Side-chain replacements in a nanobody designed against ribosomal protein uS3

The target was the KH type-2 domain of small ribosomal subunit protein uS3 from Elusimicrobium minutum.

Target sequence: IRELIEERFKMAAISFVGIERAGAFLRINIHTARPGVVIGKKGADIEQLRKDLEKMTGSKTFVNVVEIK

Starting nanobody, numbered sequentially rather than by an antibody scheme: QVQLVESGGGVVQPGRSLRLSCAASGSVSSIFGEGWYRQAPGKQRELVASIIVRDGSTNYADSVKGRFTISRDNSKNTMYLQMNSLKPEDTAVYYCYARLQRGNVIPIYEGSKYWGQGTQVTVSS

Predicted starting complex, target first:
């Protein structure tokens, strides 16, 4: 999962990706100092990633972009 | 909560222009970004344009680049879509949307966007 996310988002703006699995759900936290760049250019791609991860894992998947100071 | 109200749709001839407006109310200080989707009959809703409130950066679908311009008046919390050189294939219901930021988190999942009710744009002779 981590490698897939990093391959799809080879952007200098992403600092790190947090992955949490609990029961039947998966949470992806994309940490960035520049959320406008990530969402502005890759917003639709991030939404598609959420859908793809739900298919791959069978888990309900939530994605957040988390701004770091 | 954010409420969005579109206006400016109508029927125009090919090659003409329209300007859509989207006025936001409610928790407007939490808006991270806004934009427009459109949906033609029998087709899926597609992104047209988006704008990030903080820095004004914009993004456009390839089909509208050079013809449409998105902008935002932050003092009025109102977003605009200037549609020039309209074509019959631009005919659709246009929906404005907003994404919120709560604290340092911007959620990106199904249902994370707030939507207006839509305004019809029809381009025909």

All structures and effects on binding were computed, not measured.

The first design carried F32D in the nanobody's CDR1, and predicted binding was far weaker than for the starting sequence, which remained the incumbent. F32 had rested against P35, G36 and I39 in a helical part of the target, whereas the variant could not be placed with confidence. A short, charged aspartate was probably a poor cover for this nonpolar patch.

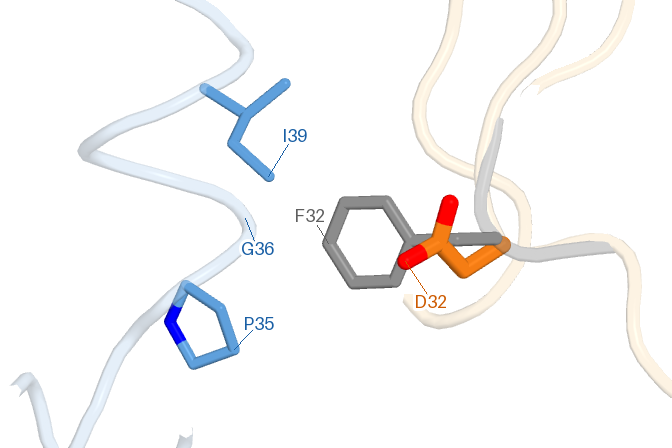
F32D overlaid on the incumbent's pose, with the old side chain gray, the new one orange and target P35, G36 and I39 blue. Each close-up shows one of several predicted models, with close polar atoms joined by dashes; the discussion ignores those that don't recur across predictions.

Combining I52D in CDR2 with Q101Y in CDR3 also greatly weakened predicted binding. I52 had lain against target G36 and G40, and Q101 had hydrogen-bonded to target E67. No reliable complex emerged. Burying a carboxylate against the glycines may have been costly, but the two effects could not be separated.

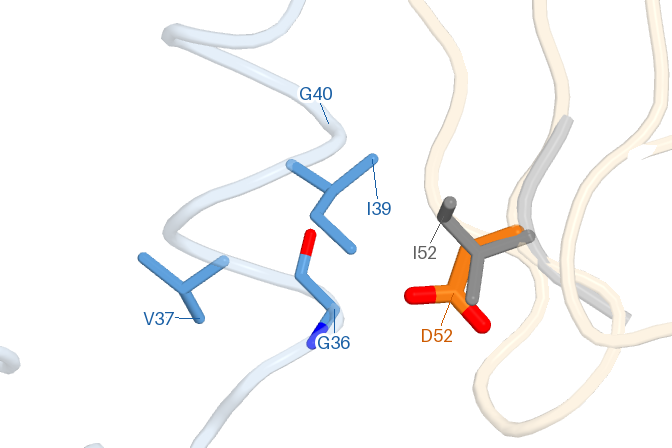
I52D overlaid on the incumbent's pose beside target G36, V37, I39 and G40.

F32W left predicted binding about the same and was not kept. Tryptophan covered target P35, G36 and I39 as phenylalanine had, while binder N59 and V105 gained contacts with target K41 and V66, respectively. The patch apparently accepted either aromatic side chain without rewarding the larger one.

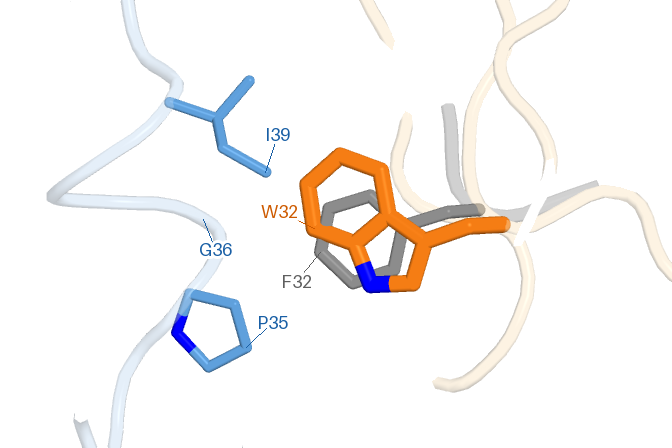
F32W with target P35, G36 and I39.

With I106T and P107V in CDR3, predicted binding fell sharply. I106 had contacted target P35, I39 and V65 and formed a backbone hydrogen bond with V65, on a target strand; P107 had only grazed target V63 and N64. The variant's placement was uncertain. Threonine's polarity or the loss of proline's rigidity could have disturbed the pairing with that strand.

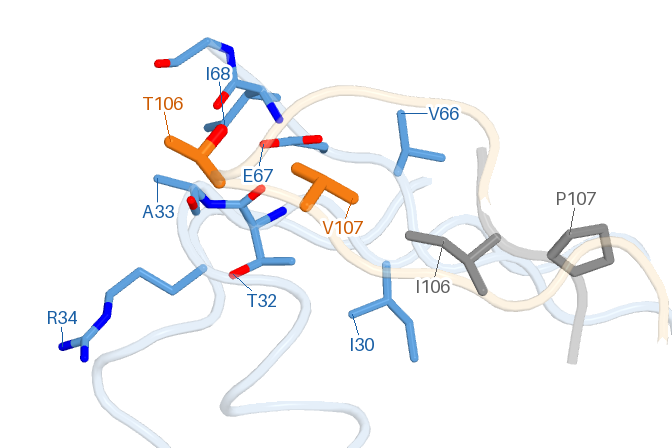
I106T and P107V overlaid on the incumbent's pose, with target residues including R34, V66 and E67.

N59Y in CDR2 made no appreciable difference to predicted binding, and the incumbent stood. Asparagine had just brushed target G40, whereas the longer tyrosine lay against both G40 and K41. The added contact alone brought no evident benefit.

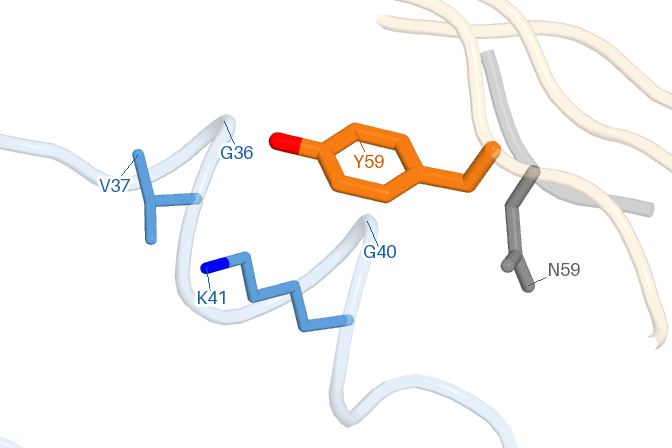
N59Y with target G36, V37, G40 and K41.

The design bearing I52P and I106V was predicted to bind much more weakly. Both isoleucines had supplied nonpolar contact, I52 at target G36 and G40 and I106 at target P35, I39 and V65, and no dependable arrangement was found without them. Proline may have distorted CDR2, or valine may have been too short for its site.

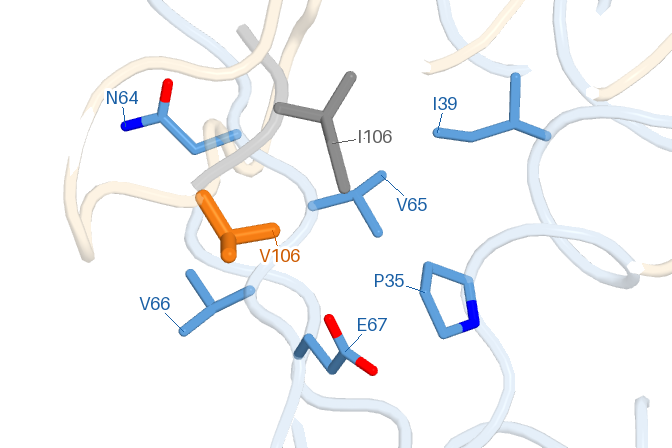
I106V overlaid on the incumbent's pose near target P35, I39 and N64 to E67.

F32L together with I52T gave far weaker predicted binding. The original pair had covered target P35, G36, I39 and G40, and the variant had no well-defined position on the target. Losing an aromatic ring while making its neighbour smaller and more polar plausibly left this surface poorly covered.

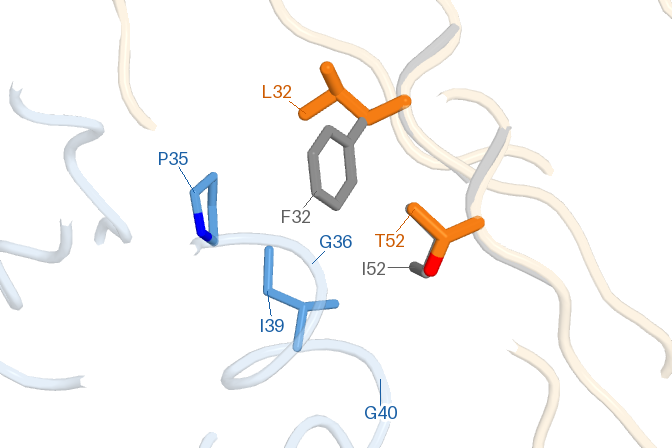
F32L and I52T overlaid on the incumbent's pose at target P35, G36, I39 and G40.

I106L and Y109F, both in CDR3, weakened predicted binding greatly. I106 had sat between the target's helical patch and V65, and Y109 against target F62. Both replacements were chemically conservative, yet the complex could not be modelled reliably. Isoleucine's branching or tyrosine's hydroxyl may have mattered, but the contacts did not explain so large a loss.

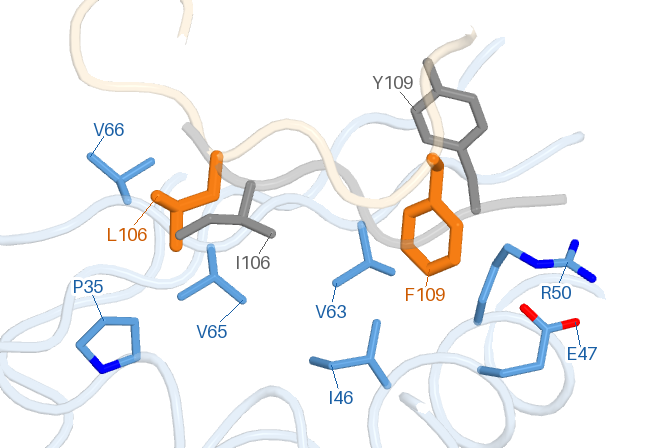
I106L and Y109F with target residues including P35, R50, V63 and V65.

I108F in CDR3 strengthened predicted binding, and this design became the incumbent. Isoleucine had contacted target I39, I46, E47 and V63. Phenylalanine retained these partners and the backbone hydrogen bond to V63, and also reached target G43 and V65. The ring appeared to fill the largely hydrophobic groove between helices and strand more completely. Nearby, binder E110 gained a salt bridge to target K60, although it also approached the like-charged E54 of the target.

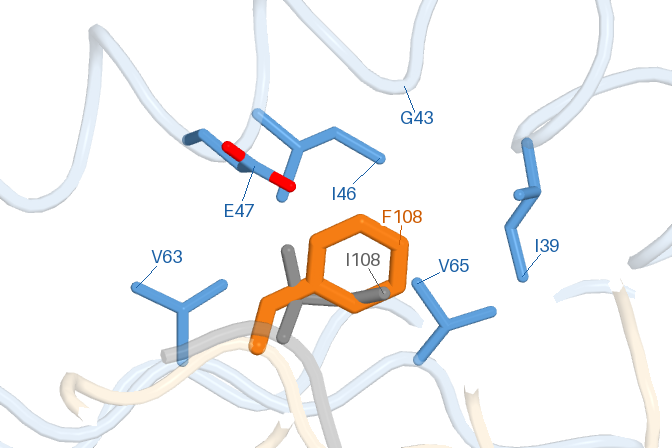
I108F with target I39, G43, I46, E47, V63 and V65.

Pairing F108I with E110P made predicted binding weaker than the new incumbent's. The restored isoleucine no longer reached target G43 or V65. P110 touched target R50, giving up both the salt bridge to K60 and the proximity to E54. In CDR2, N59 gained a hydrogen bond to the backbone of target G40 as I52 lost touch with that residue. The reversion alone might have accounted for the decline, leaving the proline's effect unclear.

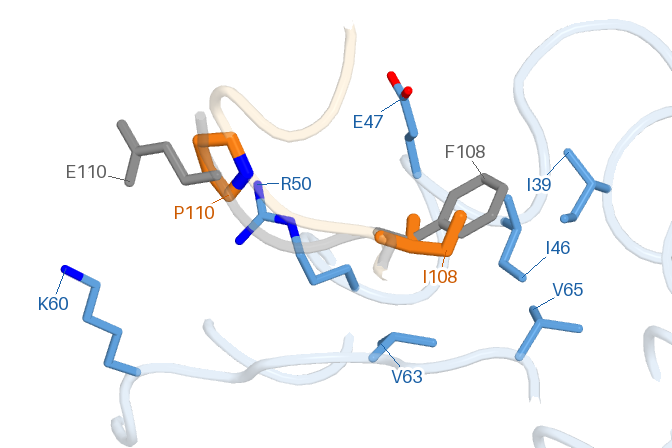
F108I and E110P with target residues including I39, I46, R50, K60 and V65.

For N59H with Q101H, predicted binding was essentially unchanged, and neither replacement was retained. H59 lay against target G40 and K41 and hydrogen-bonded to the G40 backbone. H101 lost glutamine's bond to target E67 without finding a lasting partner, and binder I106 lost contact with target P35. Gains and losses may have cancelled, or each may have been small.

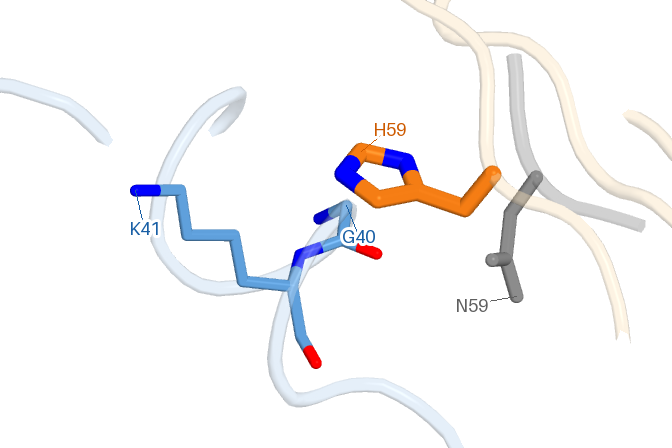
N59H with target G40 and K41.

A large drop in predicted binding followed F32Q and R54L. The first removed the ring from target P35, G36 and I39, and the second removed the CDR2 charge that had formed a salt bridge with target E67. No trustworthy complex was obtained. Each site had plausibly received unsuitable chemistry, a polar amide at the nonpolar patch and a hydrocarbon beside the acid.

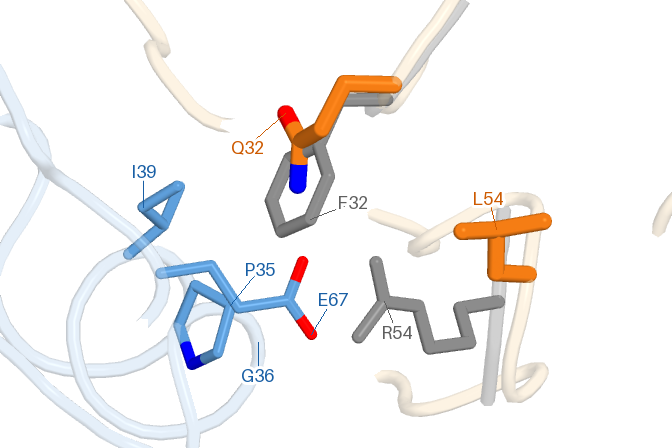
F32Q and R54L with target P35, G36, I39 and E67.

The design with R99G and F108I had far weaker predicted binding. R99, in CDR3, had formed a salt bridge with target E47, beside the groove occupied by F108, and the variant could not be positioned reliably. Since isoleucine at 108 had by itself been a more moderate handicap, R99G probably added to the loss, through the missing charge or a more flexible loop.

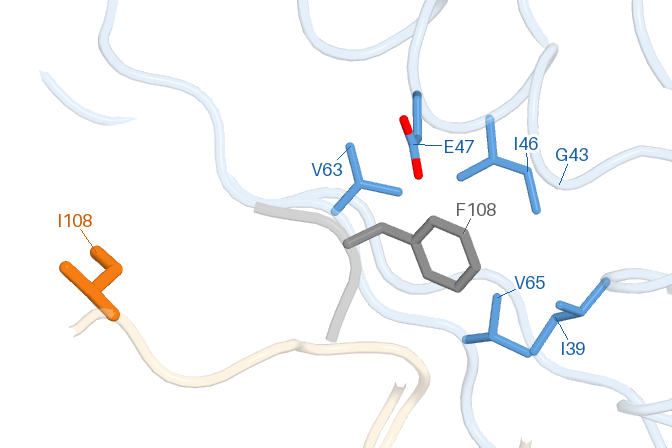
F108I overlaid on the incumbent's pose among target I39, G43, I46, E47, V63 and V65.

G33T in CDR1 and Q101R in CDR3 yielded stronger predicted binding, and both joined F108 in the incumbent. Unlike glycine, T33 lightly touched target I39, which binder I52 now also contacted. R101 had no persistent partner in place of glutamine's bond to target E67. Binder I106 lost contact with target P35 and V65, and binder E110 lost its bridge to target K60. These contacts did not readily explain the gain; better coverage of I39 or longer-range attraction to E67 was possible.

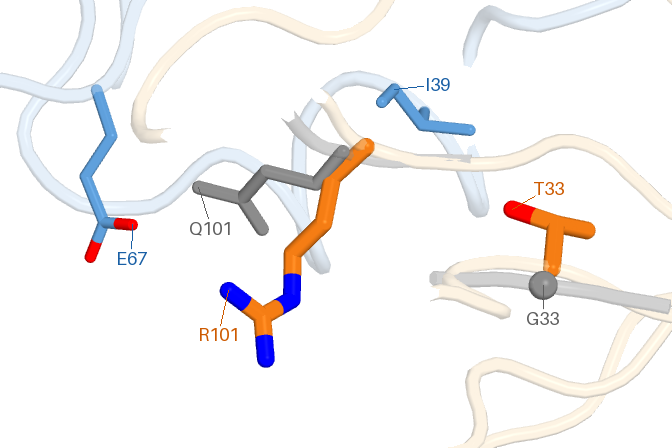
G33T and Q101R with target I39 and E67.

When R99P was combined with Y109R, predicted binding became much weaker. The replacements removed the arginine paired with target E47 and the ring lying against target F62, and the binding geometry was left unresolved. Proline may also have strained the base of CDR3, although neither replacement was tested alone.

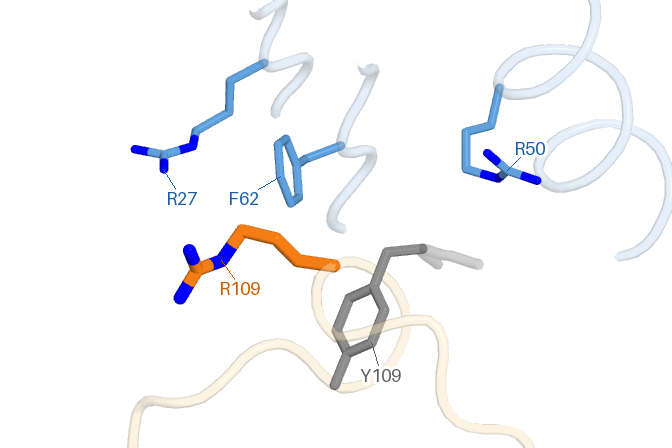
Y109R overlaid on the incumbent's pose near target R27, R50 and F62.

I52F in CDR2 and N104V in CDR3 produced a large loss of predicted binding. I52 had contacted target G36, I39 and G40, but F52 met only G36. V104 preserved the backbone pairing with target E67 but lacked asparagine's additional hydrogen bond to that backbone. Binder F32 also lost target G36, while binder Y37 lost a hydrogen bond to target E47 and F108 its contact with the same residue. The bulky ring may have pushed the helical surface away, though N104V could have contributed.

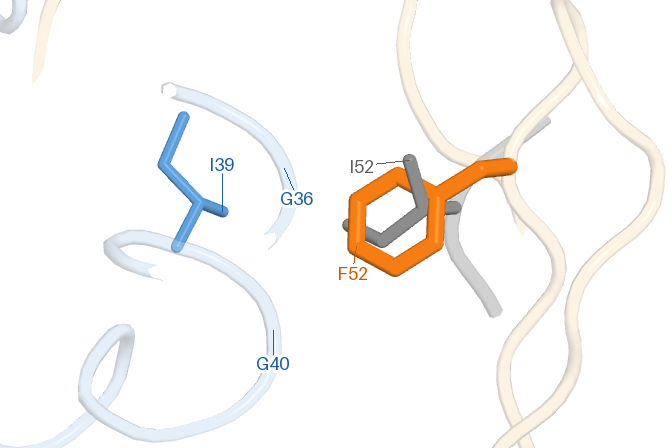
I52F with target G36, I39 and G40.

The design containing I106F and F108M was expected to bind far more weakly. F106 reached target P35 and V65 as well as I39, but M108 kept side-chain contact only with target I39 and I46. Binder F32 lost target P35 and G36, and binder Y37 its bond to target E47. Backbone pairing survived, and binder Y109 and E110 gained a backbone bond to target V63 and a salt bridge to target R50, respectively. These gains apparently could not offset an underfilled groove or crowding near F32.

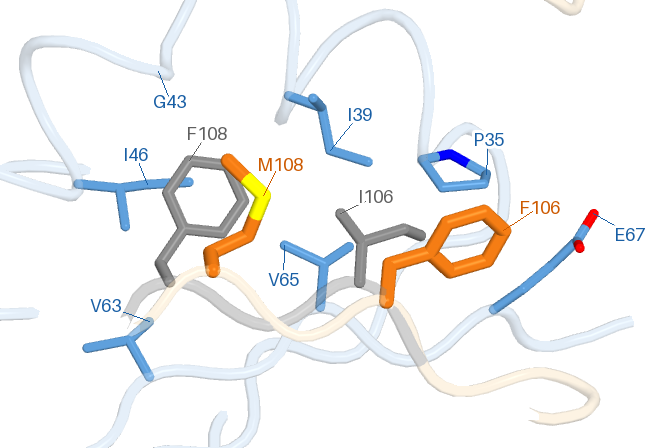
I106F and F108M with target residues including P35, I39, I46, V63 and V65.

With N59Y and the CDR3 replacement K113R, predicted binding was stronger, and both were carried forward. Y59 again extended across target G40 and K41. R113 preserved lysine's salt bridge to target E47 and also lay closely against that residue. Binder Y37 lost its bond to E47, and I52 its contacts with target I39 and G40. Because N59Y alone had been neutral in the starting sequence, the gain may have come from arginine, the combination or the changed background.

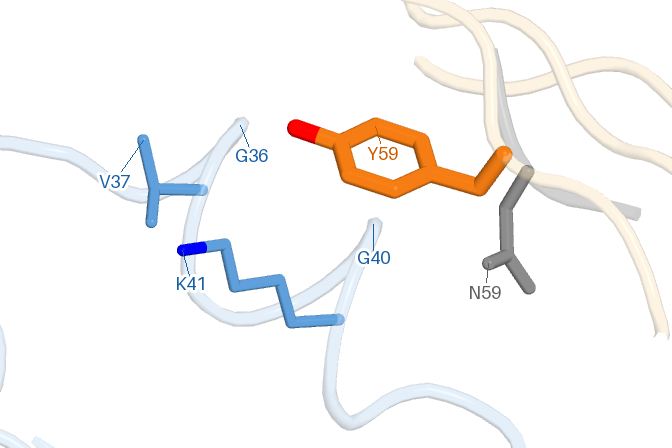
N59Y beside target G36, V37, G40 and K41.

This design was the best overall, carrying G33T, N59Y, Q101R, I108F and K113R. Its predicted binding was far stronger than the starting nanobody's, and in its confidently modelled interface R101 formed a salt bridge with target E67 and E110 again paired with target K60.

Final sequence: QVQLVESGGGVVQPGRSLRLSCAASGSVSSIFTEGWYRQAPGKQRELVASIIVRDGSTYYADSVKGRFTISRDNSKNTMYLQMNSLKPEDTAVYYCYARLRRGNVIPFYEGSRYWGQGTQVTVSS

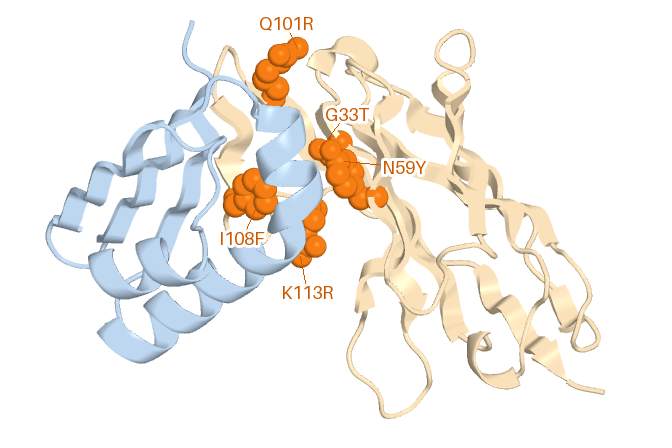
The final complex, with the target pale blue, the nanobody pale orange and side chains differing from the start as orange spheres.

Taken together, the predictions favored a CDR3 whose backbone paired with target E67, V65 and V63 through binder positions 104, 106 and 108. The clearest side-chain preference there was for phenylalanine at 108, in the groove lined by target I39, I46, V63 and V65. Binder position 32 favored an aromatic ring over target P35, G36 and I39. The best design also kept I52, N104, I106 and Y109, although these were only ever replaced in pairs, and added Y59 over target G40 and K41. Around this core, the predictions favored positive side chains facing the target's acids, with R99 and R113 at E47 and R54 and R101 at E67. They disfavored designs that put polar or charged groups at 32, 52 or 106, changed the shape of I52 or I106, removed the ring at 108, or gave up the arginine at 54 or 99.